User: The target is a DUF2283 domain-containing protein from Actinomycetes.

Target sequence: MPSFVVEYNRRTGAVHVTEFATSGEGVRRRLELERVRVNKDIEIVSLVSDSIETVRRTHSRYFARELAPQ

Starting nanobody, numbered sequentially along its chain: QVQLVESGGGLVQAGGSLRLSCAASGLTVSKYSMAWFRRAPGKEREFVAAIKAFFGNAYYADSVKGRFTISRDHAKNTVSLQMNSLRPEDTAVYYCAAVHGYIGRGGRNPEDYDYWGQGTRVTVSA

Folding the sequences together gives this model.
Amino acid sequence: MPSFVVEYNRRTGAVHVTEFATSGEGVRRRLELERVRVNKDIEIVSLVSDSIETVRRTHSRYFARELAPQ
Amino acid sequence: QVQLVESGGGLVQAGGSLRLSCAASGLTVSKYSMAWFRRAPGKEREFVAAIKAFFGNAYYADSVKGRFTISRDHAKNTVSLQMNSLRPEDTAVYYCAAVHGYIGRGGRNPEDYDYWGQGTRVTVSA
């Protein structure tokens, strides 16, 4: 089952989402990112899901600030 | 090894159309955020259009809105830029760029992208 690693800046709303084929790959990537993370506003999670559409629905806060900023 | 190869550039009269293509290998276009940038002589690279990973939502520089359309073709693993109503100021080398995953709030800066093609030249004559 795929996994999605989300990097989300709580202050700015910036987000980066990458897809991995397995949960193990996602967890490994999250740990790599956590090891070098210096900005405490960055949240890093690995989510097991069969689709990005499900992630967007169940974790909508990561995508809420995408709407056309003025 | 990721490679991006642009094609479809050429000489066209003002008011004409061209379709650029970016053939990708070593990546699946639907899992990458992809963009077109252009560089006119004596100028810096400028954002033209992007199509984001997964959802395929597209966005454009104001100077090309309504005239250019970015799209992707999963079967051919390509990203295309349909350029209509061309103007002399559209003259530039056009570059395809890619980065793994979905980038929210961004993708307009060259530094957002990891992979680049070598470019295809577009000349629009008056």

Advisor: All structures and outcomes here are computed predictions rather than measurements.

User: What does the binder mutation F55W do?

Advisor: F55, in CDR2, rests against the target's helical residues I52, R56 and F63. With tryptophan, predicted binding is improved, and this mutant becomes the current lead. W55 keeps those partners and adds packing and a hydrogen bond with target E53, so the larger ring and its NH probably both help. Elsewhere, binder H100 gains contact with target F20, while binder Y102 loses target F63.

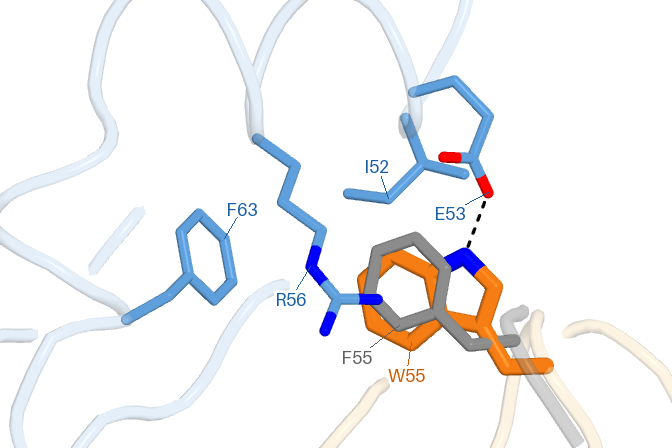
F55W beside target I52, E53, R56 and F63, with the old side chain gray, the new one orange and target residues blue. These views use one predicted model apiece and draw its polar contacts as dashes; the text counts only contacts that most of the models share.

User: What about G104R with R105K?

Advisor: In CDR3, G104 forms a backbone hydrogen bond with target V15, while R105 bonds to the backbone of target T12 and lies against A14. The pair is predicted to diminish binding greatly. No reliable complex emerges, so there are no new contacts to read. Arginine may crowd the backbone pairing, or lysine may lack the reach of R105.

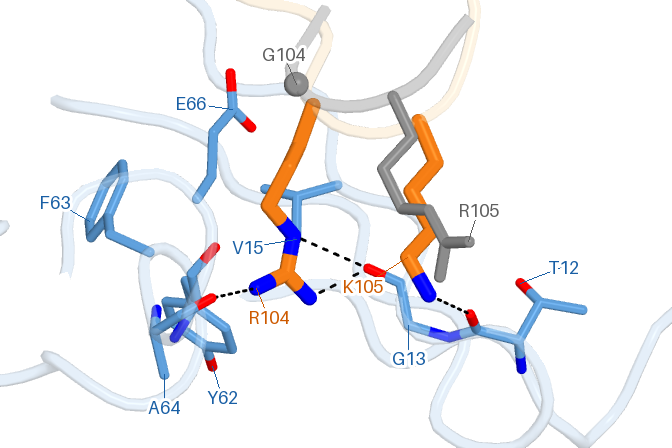
G104R and R105K, with target residues including T12, G13, V15 and E66.

User: How does H100R compare with the current lead?

Advisor: H100, in CDR3, touches target T18 and F20 and makes hydrogen bonds with H16 and the E19 backbone. Predicted binding is essentially unchanged, and histidine stays. Arginine reproduces those contacts, which suggests that either side chain can do this job. Binder R105 also picks up target G13, without evident benefit.

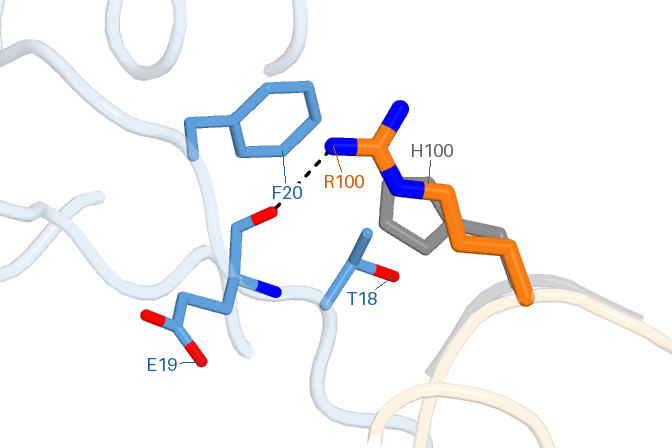
H100R next to target T18, E19 and F20.

User: And F54L together with G104T?

Advisor: F54, in CDR2, sits against target V17, E19 and I52, and G104 pairs with the target's V15 backbone. Predicted binding is sharply reduced, so the current lead stands. The mutant cannot be placed with confidence. Leucine may fill the space less well than a flat ring, but this pair alone cannot show which mutation is responsible.

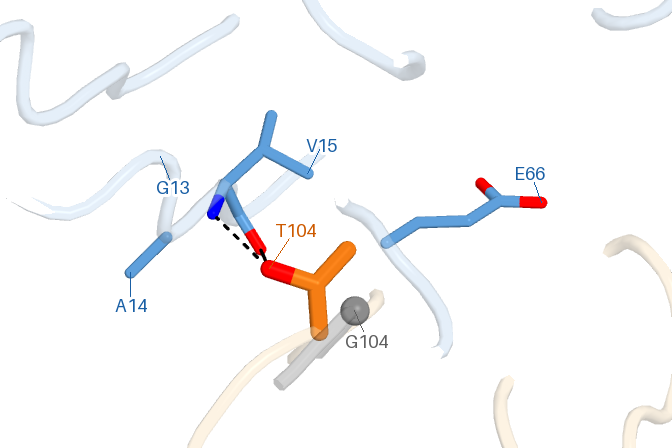
G104T near target G13, A14, V15 and E66.

User: What happens with W55L?

Advisor: W55 covers target I52, E53, R56 and F63 and donates a hydrogen bond to E53. Leucine is predicted to diminish binding severely, and the binder's placement becomes uncertain. Hydrophobicity alone seems insufficient here, since leucine offers neither a broad aromatic face nor a side-chain donor.

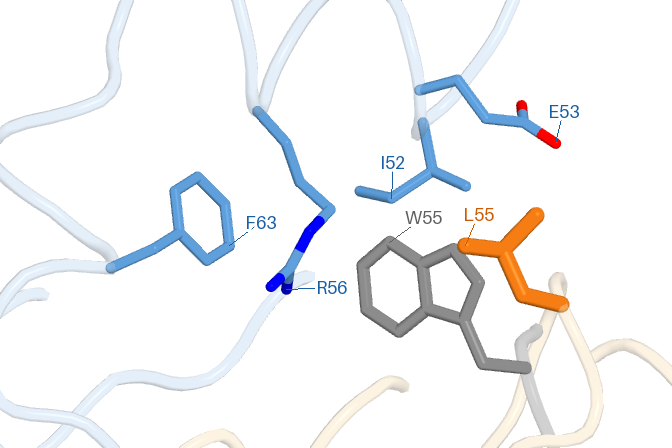
W55L among target I52, E53, R56 and F63.

User: How do F54W and Y102M fare together?

Advisor: F54 contacts target V17, E19 and I52. Y102, in CDR3, pairs with the target's V17 backbone, and both touches and hydrogen-bonds to E66. Predicted binding is much reduced, with no dependable arrangement to inspect. Tryptophan might be too bulky at 54, and methionine lacks tyrosine's ring and hydroxyl. Either could matter.

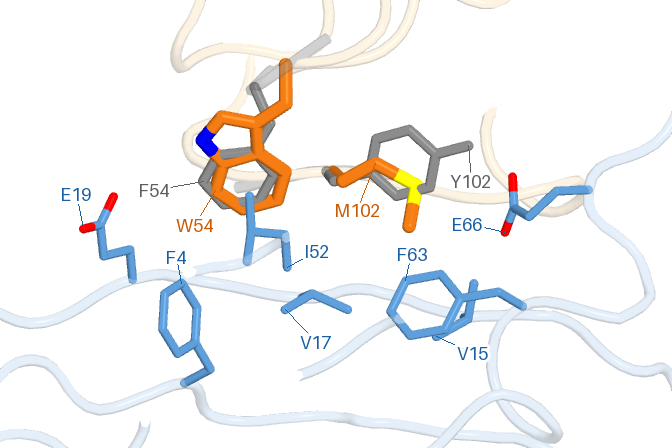
F54W and Y102M, with target F4, V15, V17, E19, I52, F63 and E66.

User: What of G101A with R105K?

Advisor: G101, in CDR3, only grazes target H16, V17 and T18, while R105 reaches target T12 and A14. This combination is predicted to diminish binding greatly, leaving the binder's position unresolved. The earlier mutant containing R105K also fares badly, which casts suspicion on lysine, but even an added methyl at 101 might disturb the loop's approach to the target strand.

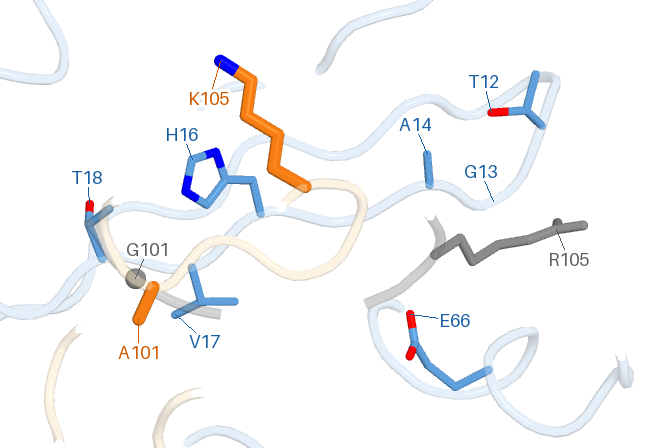
G101A and R105K laid onto the earlier design's pose, with target residues including T12, A14, H16, V17 and T18.

User: Suppose F54Y is combined with Y102V?

Advisor: F54 leans on target V17, E19 and I52, and Y102 engages target V17 and E66. Predicted binding is heavily reduced, and no trustworthy structure results. Valine is probably too short to replace tyrosine beside target E66, though the added hydroxyl at 54 may share the blame.

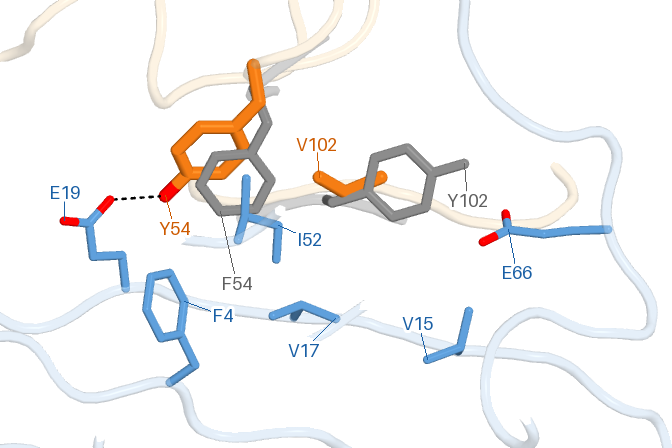
F54Y and Y102V, with target F4, V15, V17, E19, I52 and E66.

User: What do S33T and G104T do as a pair?

Advisor: S33, in CDR1, has no consistent target contact, and G104 has its backbone bond to target V15. The pair is predicted to boost binding, and both mutations join W55 in the current lead. T104 keeps that bond, adds another to the V15 backbone and nestles against V15, while T33 makes no lasting contact.

The contacts point toward T104, with its hydroxyl and methyl, although T33 could help indirectly. Since threonine can fit at 104, F54L now looks the likelier problem in the earlier pairing.

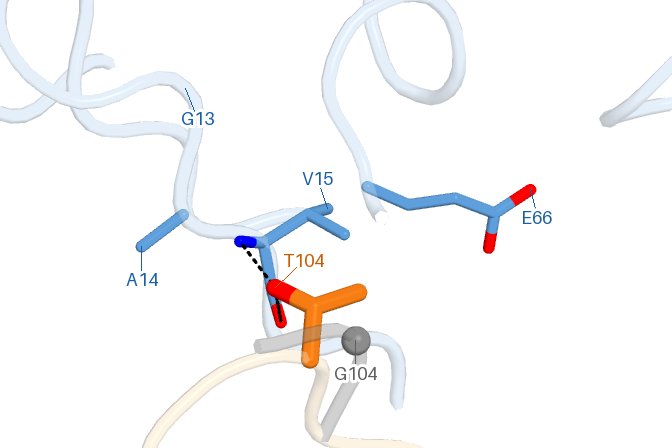
G104T alongside target G13, A14, V15 and E66.

User: What is the effect of R105Y?

Advisor: R105 hydrogen-bonds to the backbone of target T12 and rests on A14. With tyrosine, predicted binding is reduced, so arginine stays. Y105 still touches A14 but drops the T12 bond, suggesting that arginine's long, donor-rich side chain suits this target loop. Binder Y102 also loses its bond to target E66, while binder T104 gains contact with target L67.

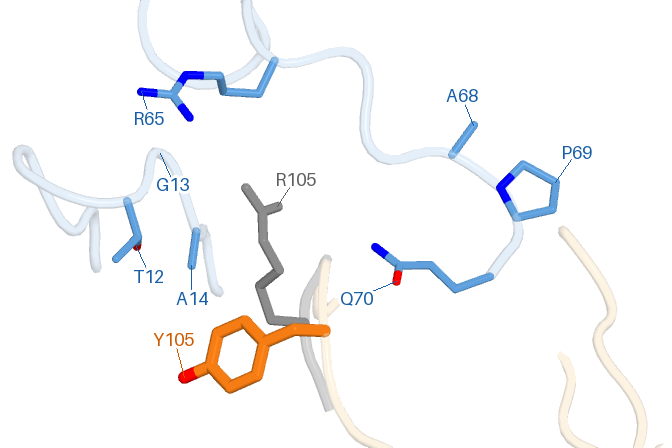
R105Y with target residues including T12, G13, A14 and R65.

User: And G101F plus R105Y?

Advisor: G101 lightly brushes target H16, V17 and T18, and R105 meets target T12 and A14. Predicted binding is greatly reduced, and the complex is too uncertain to interpret. The drop exceeds that from R105Y alone, so the ring at 101 probably adds harm, perhaps by crowding the target strand.

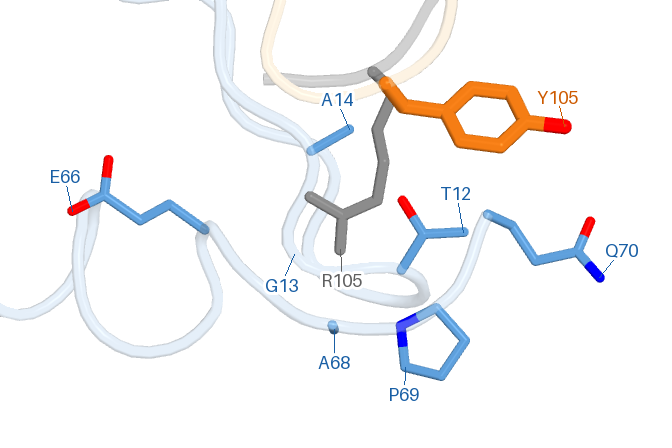
R105Y laid onto the earlier design's pose, near target T12, G13, A14 and E66.

User: How about F54Y with Y102F?

Advisor: F54 lies against target V17, E19 and I52, while Y102 bonds to the target's V17 backbone and to E66. These mutations are predicted to diminish binding and are not kept. Y54 retains I52 and hydrogen-bonds to E19, but gives up its packing with V17 and E19. F102 preserves the backbone pairing and touches target V15, F63 and E66, without the E66 bond. Either loss could explain the result. The steeper fall with F54Y and Y102V, though on an earlier lead, hints that a ring matters at 102.

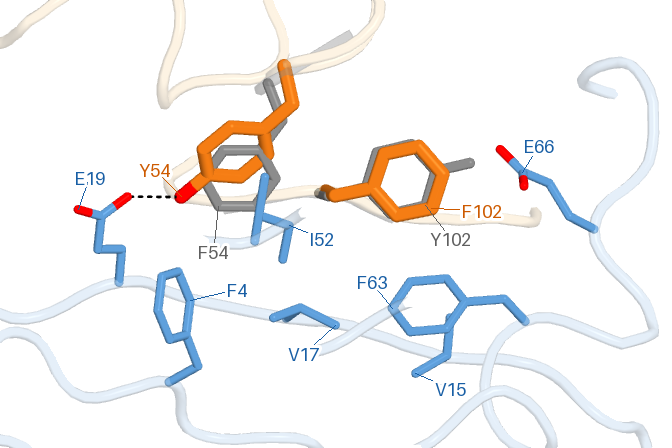
F54Y and Y102F amid target F4, V15, V17, E19, I52, F63 and E66.

User: What does G101T do?

Advisor: G101 sits just within reach of target H16, V17 and T18. Threonine alone is predicted to diminish binding drastically, and the binder finds no convincing placement. Its neighbours H100 and Y102 both use their backbones to bond to that strand, so position 101 may need glycine's small size or flexibility. That would also fit the alanine and phenylalanine mutants.

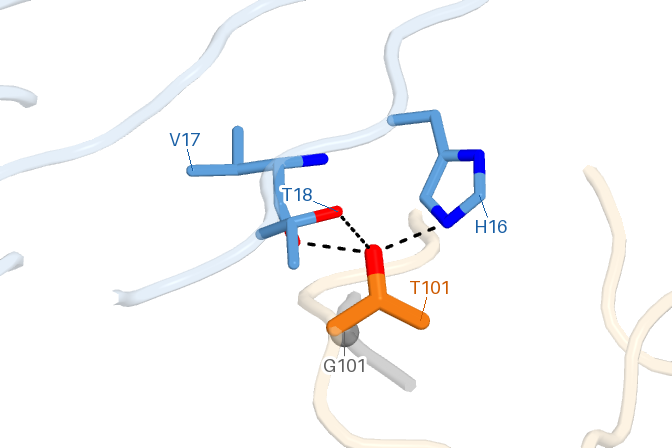
G101T beside target H16, V17 and T18.

User: And F54P?

Advisor: F54 spans target V17, E19 and I52. Predicted binding is severely reduced, with no reliable contacts to examine. Proline removes the aromatic ring and constrains the backbone, so it may both leave a gap and distort CDR2 next to W55.

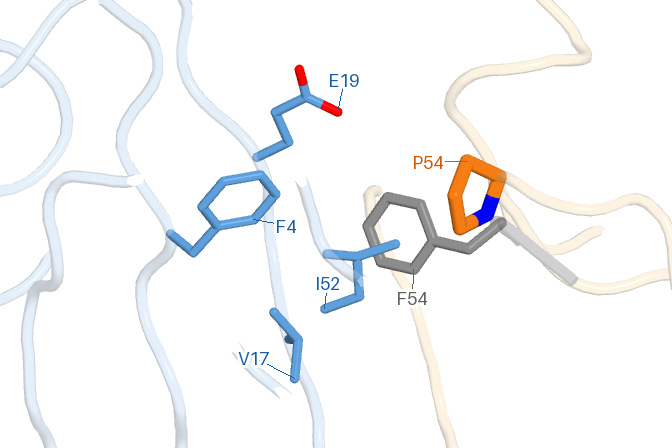
F54P near target F4, V17, E19 and I52.

User: What comes of Y59R with D112N?

Advisor: Neither Y59, in CDR2, nor D112, in CDR3, touches the target consistently. Predicted binding is improved, and both mutations enter the current lead. R59 only skims target Q70, and N112 makes no persistent contact, so the contacts do not explain the gain. Both mutations make the binder more positive, which might suit acidic target residues such as E66, but neither can be credited separately.

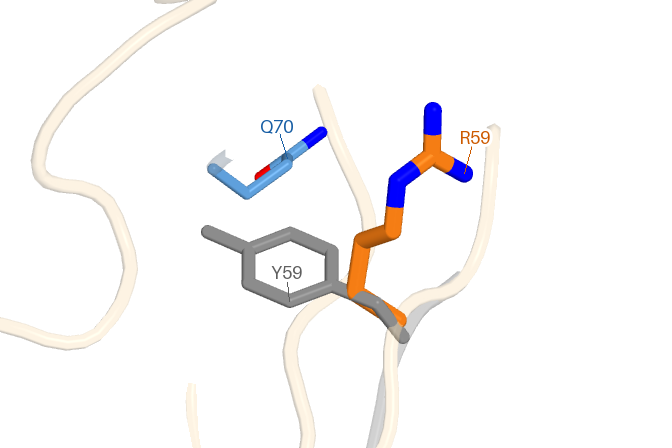
Y59R with target Q70.

User: How does A58T fare?

Advisor: A58, in CDR2, has no regular partner on the target. Predicted binding is about unchanged, and the current lead keeps alanine. T58 finds no partner either, which is probably why it matters little. Binder R105 loses a bond to the target's R65 backbone, at no apparent cost.

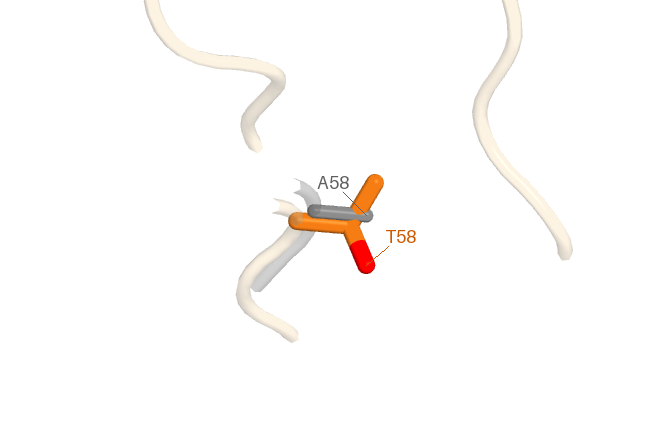
A58T, with no target residue close enough to be drawn.

User: What about W55F together with R105Y?

Advisor: W55 covers target I52, E53, R56 and F63 and bonds to E53. R105 touches target A14 and bonds to the T12 and R65 backbones. The pair is predicted to diminish binding greatly. F55 loses E53 entirely, and Y105 keeps only A14. Tryptophan and arginine are each favored in single comparisons, so the losses probably add up. A new salt bridge from binder R59 to target E66 does not compensate, nor does binder Y102 reaching target V15.

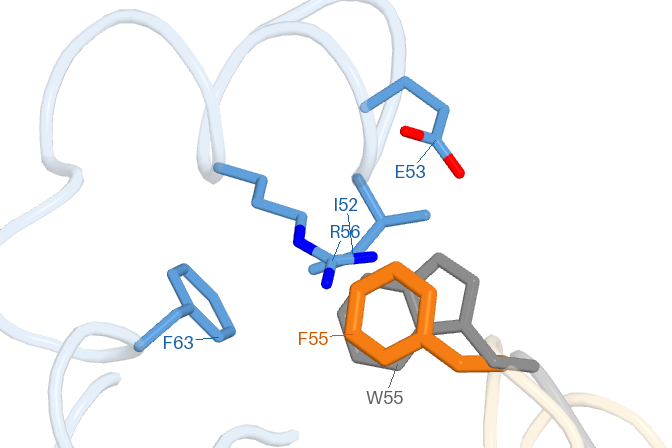
W55F among target I52, E53, R56 and F63.

User: And W55E with T104M?

Advisor: W55 lies across target I52, E53, R56 and F63, while T104 bonds to the target's V15 backbone and touches V15 and E66. Predicted binding is sharply reduced, and no credible complex forms. Glutamate removes the ring and may repel target E53, while methionine lacks threonine's hydroxyl and may be too long. Their effects cannot be separated.

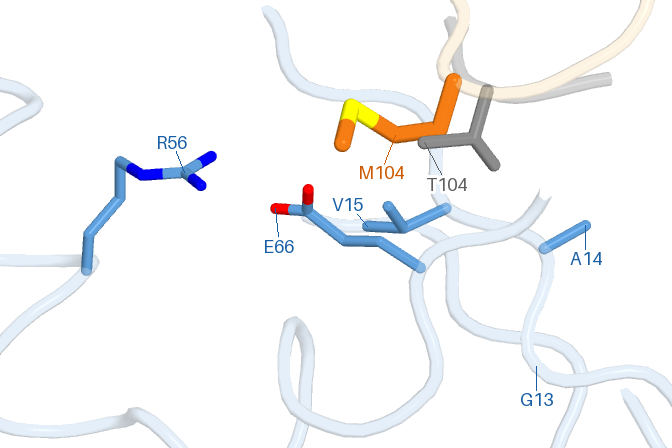
T104M near target G13, A14, V15, R56 and E66.

User: Which design ranks highest overall?

Advisor: The current lead, carrying S33T, F55W, Y59R, G104T and D112N. Its predicted binding is greatly improved over the start, and its interface is modelled with confidence.

Final sequence: QVQLVESGGGLVQAGGSLRLSCAASGLTVSKYTMAWFRRAPGKEREFVAAIKAFWGNARYADSVKGRFTISRDHAKNTVSLQMNSLRPEDTAVYYCAAVHGYITRGGRNPENYDYWGQGTRVTVSA

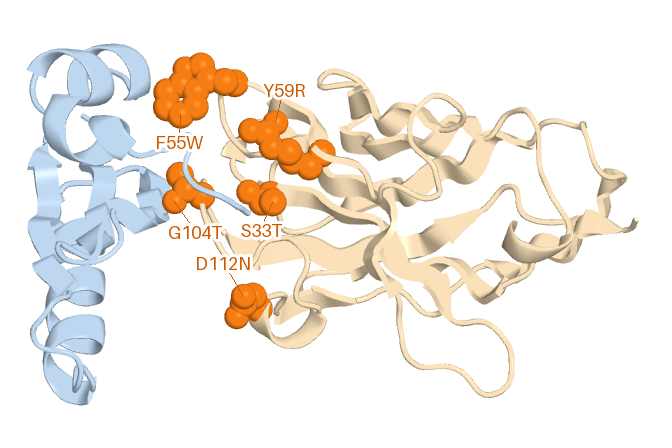
The whole final complex, with the target pale blue, the binder pale orange and side chains that differ from the start as orange spheres.

User: What does this target want from a binder?

Advisor: The predictions favor aromatic rings in CDR2. Tryptophan does best at 55, covering the target's helical patch and bonding to E53, while phenylalanine at 54 spans target V17, E19 and I52. In CDR1, K31 adds a salt bridge to target E19, though no mutant tests it.

They also favor a CDR3 that pairs with the target strand around V15 to V17. That means histidine or arginine at 100, glycine at 101, probably tyrosine at 102 to bond to target E66, and probably a compact threonine at 104. Binder I103 rests on target H16, and arginine at 105 reaches the target's T12 and R65 backbones. Extra positive charge outside this core may help.

The predictions argue against leucine at 55, proline at 54, a side chain at 101 and tyrosine at 105. Other replacements at 54 and 102, glutamate at 55, long side chains at 104 and lysine at 105 also look unfavorable, although that evidence comes only from paired mutations.